Q: The target is a bacterial AP2/ERF domain-containing protein, or possibly one domain of it: MKKVSYKGHVIEPASHRLRSGGWAARATVIIHEKNSVKKIPIFGRRRASFDSRQKADAYALELARLWVEGRIWGANGCG

The starting minibinder is: GEEDIEYLERLLGYVERGIKRLEELADELEKKGKDIEELRDAIKYARQIYNAIKNAINNPEFFRKNAEKIIRLGEFLADQLGEDLFYYLYN

Structure prediction before any mutation:
Amino acid sequence: MKKVSYKGHVIEPASHRLRSGGWAARATVIIHEKNSVKKIPIFGRRRASFDSRQKADAYALELARLWVEGRIWGANGCG
Amino acid sequence: GEEDIEYLERLLGYVERGIKRLEELADELEKKGKDIEELRDAIKYARQIYNAIKNAINNPEFFRKNAEKIIRLGEFLADQLGEDLFYYLYN
Repeated sequence: MKKVSYKGHVIEPASHRLRSGGWAARATVIIHEKNSVKKIPIFGRRRASFDSRQKADAYALELARLWVEGRIWGANGCG
Repeated sequence: GEEDIEYLERLLGYVERGIKRLEELADELEKKGKDIEELRDAIKYARQIYNAIKNAINNPEFFRKNAEKIIRLGEFLADQLGEDLFYYLYN
């Protein structure tokens, strides 16, 4: 539920309850561009489930931070 | 080391095929009049990360310092571009 700022990006946890019980890890990376707002969904690994929303959110945030790092690095053409 | 690079190159091959499938899906949905902006954006960012990983493989010091993170990112990207993504986004 709590938004996180990371390297110029906003990450919103969005984990949800599975029908089988447990929680699926989800997050949304929000990117503010000149004339638009982009929302990139980040999903946990397939078939992974967590026994609490807090654990699912923590995992999703880790993935979102990795996504952000990769995006920044790709944009800079680091090589 | 070299085993990690070979593994990551295999993941990048899978990612590239996944990106091509998503582009084809986007073209099909666009012909049907669907709003595919989110899918196009996801593909754009996936390509940026794909290129970052390719560059990392060719930068030994950067790769050595960040190998675990780069491999996790490659695995994450390959998983996100699988067929399950199609079902989630558009079914």

A: All structures and binding changes discussed here are computed predictions, not laboratory observations.

Q: With A46→L + F76→D, would you call the binder stronger or weaker?

A: Weaker, by prediction, and it cannot be placed reliably on the target. The binder's F76, in helix 3, lies against target I42, L63 and W67, while A46 in helix 2 makes no lasting contact. Burying a charged aspartate in that hydrophobic patch is probably costly, though the leucine may contribute. The starting design remains the baseline.

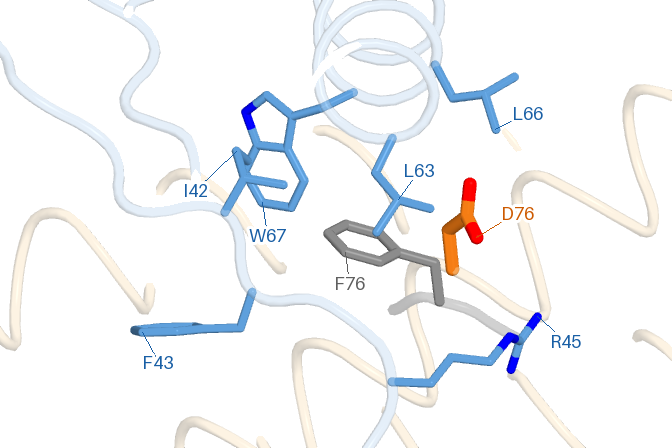
F76→D, laid onto the earlier pose near target I42, L63 and W67, with the old side chain gray, the new one orange and target residues blue. In every panel, a dashed line is a polar contact in that particular model; only those that persist from model to model count as bonds in the text.

Q: After I19→L, does the binder hold the target more or less avidly?

A: Apparently neither; predicted binding looks unchanged. Neither side chain engages the target from this helix 1 position. Elsewhere, binder E83 gains a salt bridge to target R47, and binder D41 stops packing against target K38. The substitution is not kept.

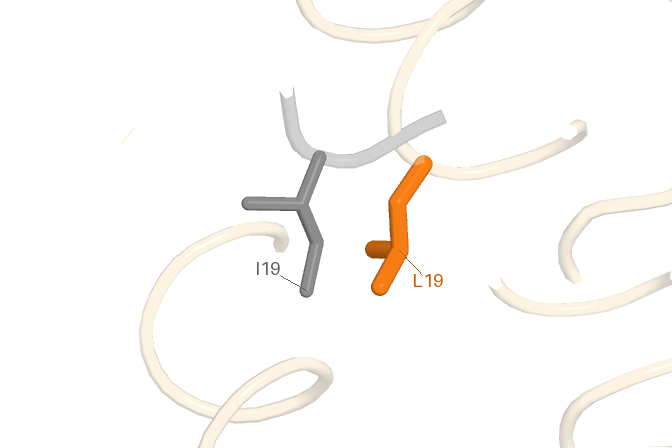
I19→L, with no target residue near enough to draw.

Q: Does L29→K + Y45→D weaken or strengthen the grip?

A: Neither; the modelled grip is essentially unchanged, so the baseline stays. Binder position 29, in helix 1, is off the interface. In helix 2, Y45 rests on target I31, I40, W67 and R71 and hydrogen-bonds to target E33. The short aspartate reaches only W67 and R71, but its new salt bridge to that arginine may offset the lost contacts.

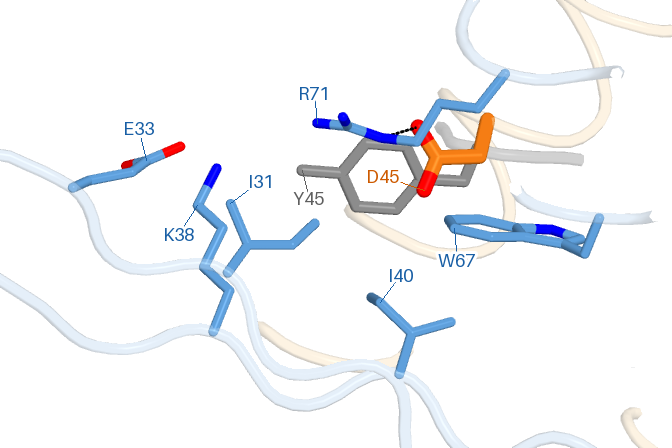
Y45→D among target I31, E33, I40, W67 and R71.

Q: What effect does K69→V + R72→Y have on affinity?

A: Predicted affinity decreases, with no dependable binding pose, and the pair is dropped. In the binder's helix 3, K69 only grazes target L66, while R72 leans on it and forms a salt bridge with target E62. Removing positive charge near that glutamate could hurt, but the two substitutions cannot be judged separately.

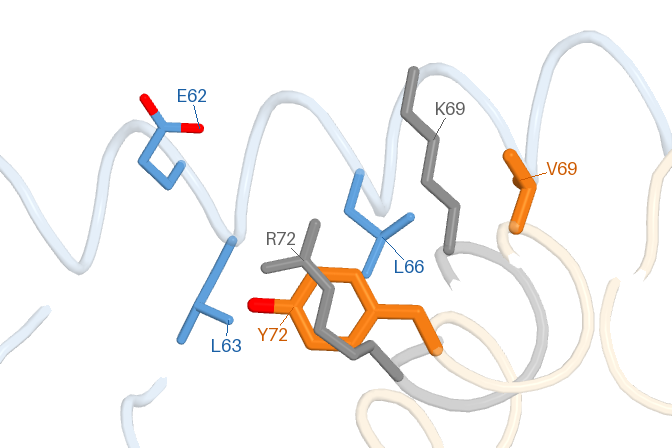
K69→V + R72→Y beside target E62, L63 and L66.

Q: Take the I49→W + A56→Q variant: does binding drop?

A: Yes, computed binding drops, and the arrangement of the complex becomes uncertain. Along the binder's helix 2, I49 meets target W67 and G70, and A56 meets target W73. Packing against a glycine means sitting close to its backbone, so tryptophan may be too bulky; the larger, polar glutamine could also fit poorly. Neither is kept.

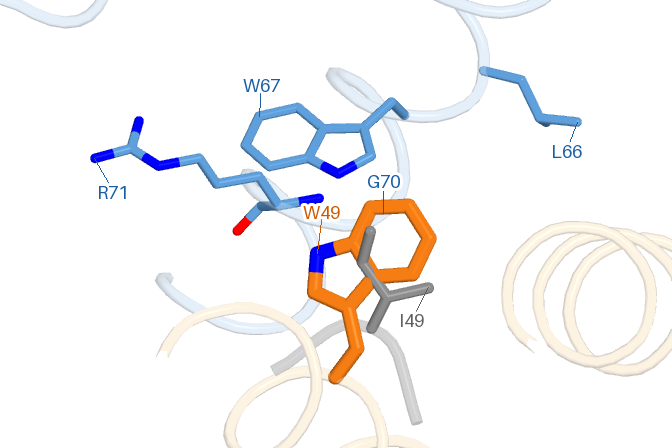
I49→W near target L66, W67, G70 and R71.

Q: Does I49→M + N59→Y strengthen or weaken the complex?

A: It is predicted to do neither. The flexible methionine preserves the contacts with target W67 and G70 and reaches R71 too. In a binder loop, N59 skims target G79, whereas tyrosine settles against target C78. Binder A52 meanwhile loses target W73, and the baseline stands.

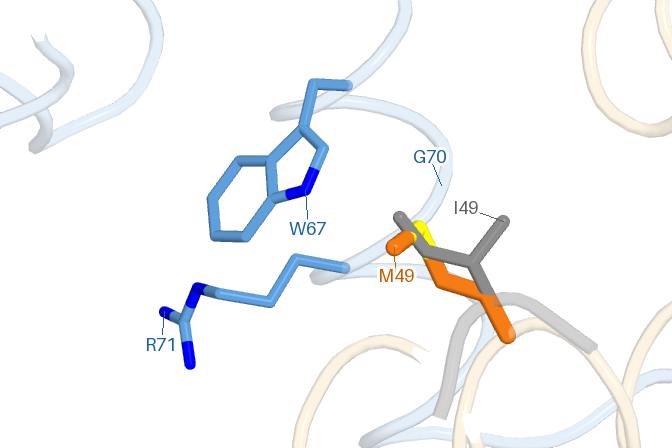
I49→M against target W67, G70 and R71.

Q: Would A42→T + Y45→E make a stronger or weaker binder?

A: Stronger, according to the prediction. In helix 2, glutamate gives up the tyrosine's hydrogen bond but retains its packing against target I31, I40, W67 and R71, adding salt bridges to target K38 and R71. Being longer than aspartate probably lets it combine packing with charge pairing. Binder residue 42 brushes target I40 before and after, and now P41 too, so its share is unclear. Both substitutions enter the baseline.

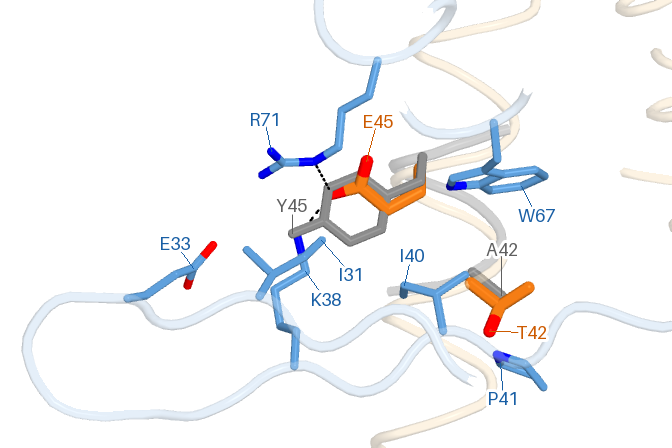
A42→T + Y45→E with target I31, K38, I40, P41, W67 and R71.

Q: With L73→F on that new baseline, is binding more or less avid?

A: Neither, it seems; computed binding is comparable. The binder's L73, in helix 3, touches target L66 and W73, and phenylalanine extends this to target E69 and G70. Other contacts go, including the salt bridge from binder R72 to target E62. The broader packing brings no net gain, so leucine stays.

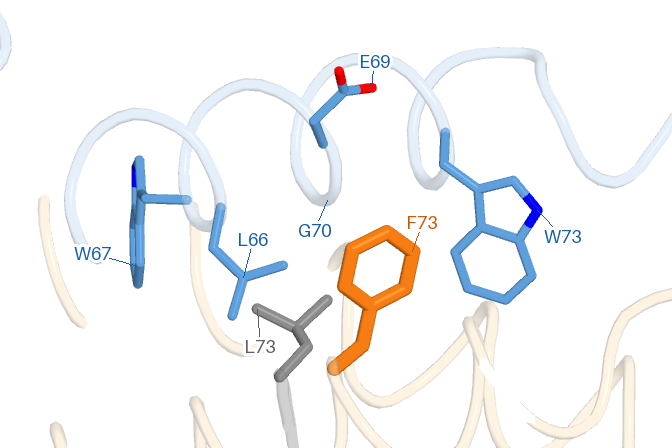
L73→F among target L66, E69, G70 and W73.

Q: Does L73→V + Q80→W loosen or tighten the grip?

A: Neither; the expected grip is much the same. Valine still meets target L66 and W73. Further along helix 3, Q80 lies against target I42 and F43 and hydrogen-bonds to the F43 backbone. Tryptophan shifts to target I40 and W67 and bonds to the backbone of target P41, plausibly trading one anchor on that strand for another. The baseline is unchanged.

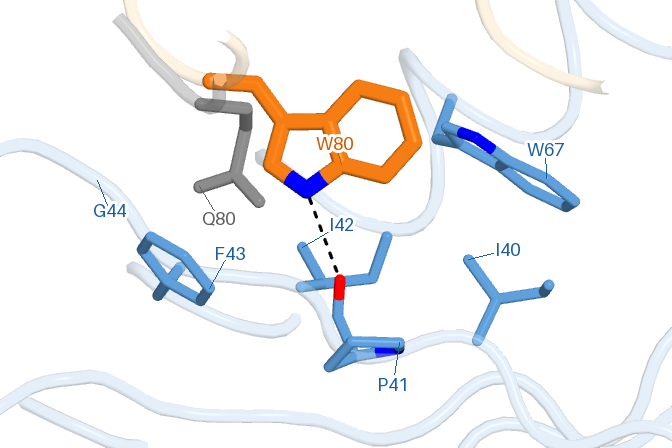
Q80→W beside target I40, P41, I42, F43 and W67.

Q: How does E38→Y + A52→Y affect affinity?

A: Predicted affinity decreases sharply, and no trustworthy pose emerges. Both positions are in the binder's helix 2, where E38 contacts target P41 and A52 tucks against target W73. A tyrosine in the space of an alanine could push the helix away, although the change at 38 may also matter. The pair is discarded.

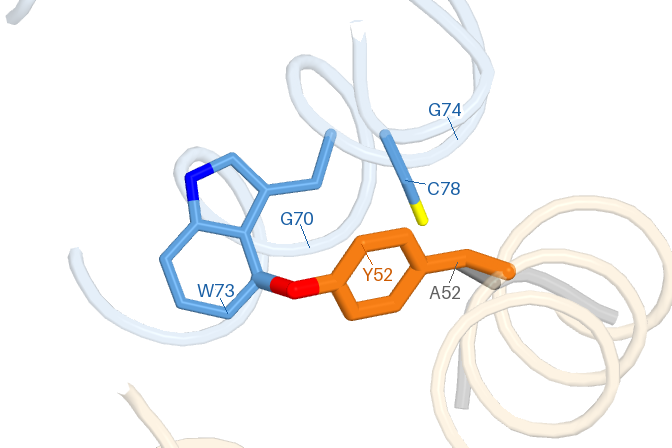
A52→Y near target G70, W73, G74 and C78.

Q: Consider I70→F + R72→G: does binding fall?

A: Yes, modelled binding falls steeply, leaving the binder's position unresolved. In its helix 3, I70 sits against target W73 and R72 pairs with target E62. That salt bridge also disappears with L73→F at no net cost, so crowding by phenylalanine or loosening of the helix by glycine seems a likelier cause. Neither is carried forward.

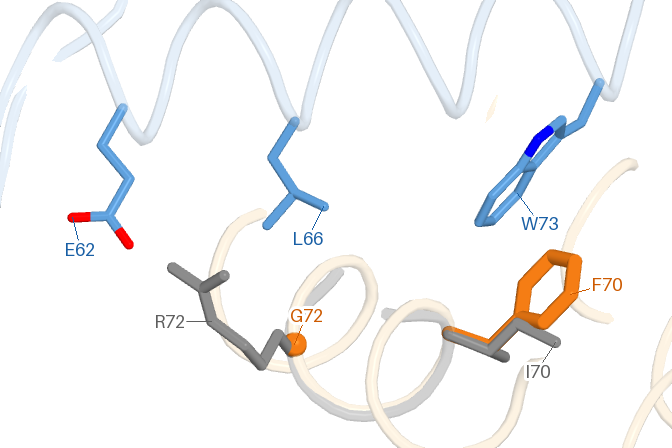
I70→F + R72→G, laid onto the earlier pose, with target E62, L66 and W73.

Q: Is the complex strengthened or weakened by I70→N + L89→V?

A: Weakened, in the prediction, and without a convincing pose. Asparagine puts a polar amide where the binder's I70 offers a hydrophobic surface to target W73. That may matter more than shortening L89, later in helix 3, which hardly reaches target P41, but neither is tested alone. The baseline holds.

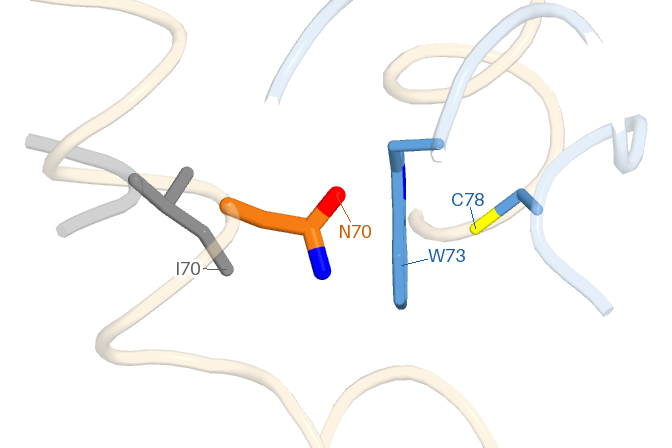
I70→N beside target W73 and C78.

Q: If D84→H is made, is the result a stronger or weaker binder?

A: Much stronger, as computed. In helix 3, D84 contacts target F43 and R46 and hydrogen-bonds to the R46 backbone. Histidine instead lies against target P41 and F43 and bonds to the P41 backbone. A flat ring with polar nitrogens plausibly suits a strand offering both hydrophobic side chains and exposed backbone. Packing shifts elsewhere too, with binder A56 gaining target W73, and binder F76 exchanging target I42 for L66. This variant becomes the baseline.

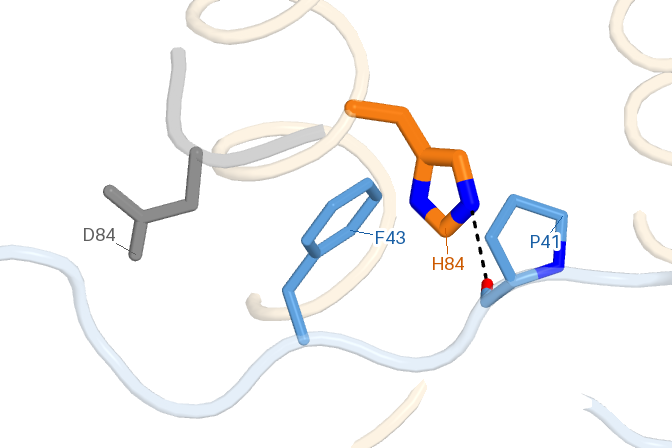
D84→H at target P41 and F43, with the old binder laid onto the new pose.

Q: After E38→D + I49→M, does it bind more or less avidly?

A: Apparently neither; the prediction stays about level. In helix 2, the shorter aspartate leaves target P41 and just skims target K39. Methionine keeps target W67 and G70 but misses R71, which isoleucine reaches in this baseline. The pair is not adopted.

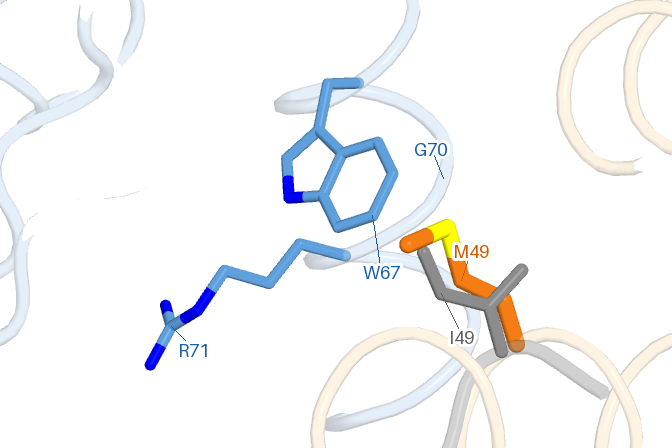
I49→M with target W67, G70 and R71.

Q: Can you tell me whether I49→M + F62→Y weakens or strengthens the grip?

A: It strengthens the predicted grip. Methionine covers target W67, G70 and R71, as isoleucine does. In helix 3, tyrosine preserves the phenylalanine's packing against target W73 and C78 and adds a hydrogen bond to W73. Since the other variants with I49→M are neutral, the new hydroxyl is the likelier contributor, though it is never tested alone. Both join the baseline.

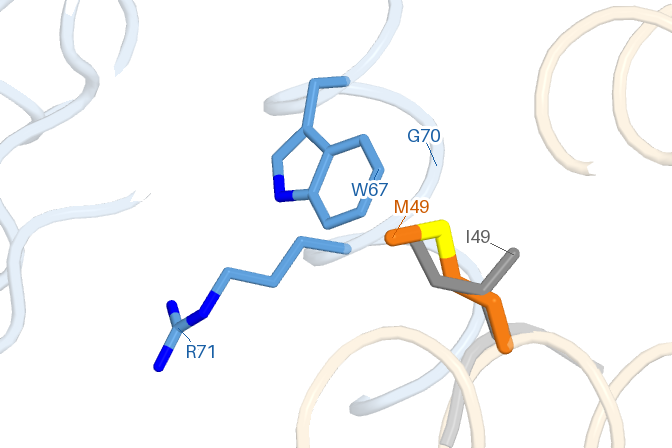
I49→M facing target W67, G70 and R71.

Q: What does E38→L + Y88→K do to affinity?

A: Computed affinity decreases greatly. The binder's E38 now rests on target K39, and leucine moves to target P41. Near the end of helix 3, Y88 lightly touches that proline, while lysine finds no steady partner. These small contact changes do not explain so large a loss, though extra net positive charge may be unwelcome on a basic surface. The pair is set aside.

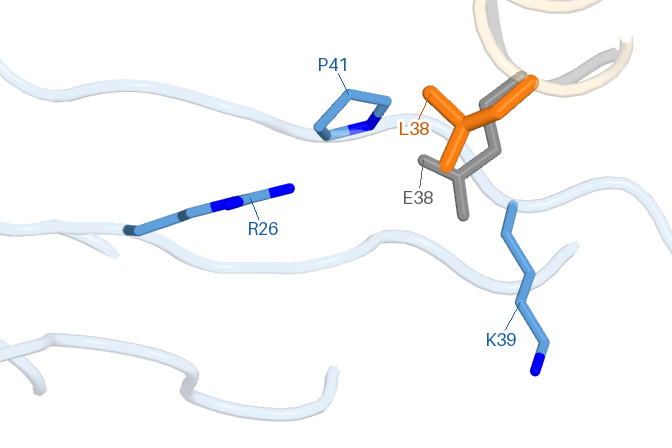
E38→L near target R26, K39 and P41.

Q: Judge the Q80→Y variant: does binding drop?

A: Yes, predicted binding drops heavily. Tyrosine keeps the glutamine's current contacts with target I42 and W67 but loses the hydrogen bond to the target's F43 backbone. Binder T42 and E45 also come away from target I40. The tolerated variant with tryptophan here has a replacement backbone bond, suggesting that the missing bond matters more than bulk alone. Glutamine stays.

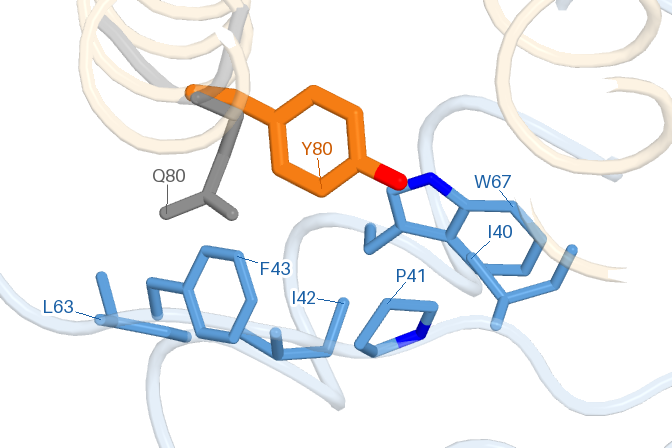
Q80→Y among target I40, I42, F43 and W67.

Q: Does F76→L strengthen or weaken the complex?

A: Neither, as modelled. Leucine reaches target L63, L66 and W67 from helix 3 just as phenylalanine does, so this patch appears to need a hydrophobic partner, not necessarily an aromatic one. The baseline is retained.

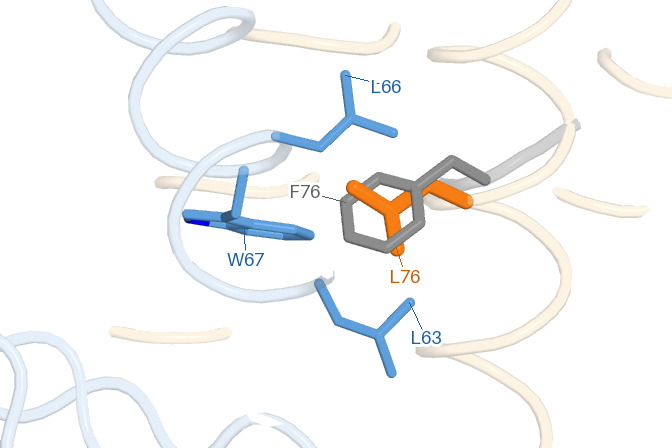
F76→L against target L63, L66 and W67.

Q: Which design is best overall?

A: The one carrying A42→T + Y45→E + I49→M + F62→Y + D84→H, which is predicted to bind far better than the start, with a confidently modelled interface: GEEDIEYLERLLGYVERGIKRLEELADELEKKGKDIEELRDTIKEARQMYNAIKNAINNPEYFRKNAEKIIRLGEFLADQLGEHLFYYLYN

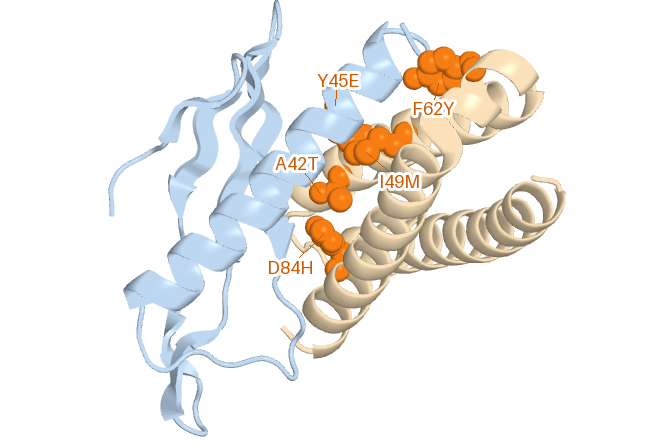
The whole final complex, with the target pale blue, the binder pale orange and side chains that differ from the start as orange spheres.

Q: What does this target want from a binder?

A: The predictions favor a close hydrophobic fit between binder helices 2 and 3 and the target's helical surface at L63, L66, W67, G70 and W73. On the binder, that means isoleucine or methionine at 49, phenylalanine or leucine at 76, and a nonpolar residue at 73, where size is flexible. Around target W73, they favor the binder's small A52 and A56, hydrophobic I70 and hydrogen-bonding Y62.

They also favor specific polar anchors: binder E45 pairing with target K38 and R71, and binder Q80 and H84 bonding to the target backbone at F43 and P41, respectively. Single substitutions make the case clearest at 80 and 84.

They argue against giving up the backbone bond at binder position 80. With less certainty, because these changes come in pairs, they also disfavor charge at 76, large aromatics at 49 or 52, asparagine or phenylalanine at 70, glycine or tyrosine at 72, leucine or tyrosine at 38, and lysine at 88.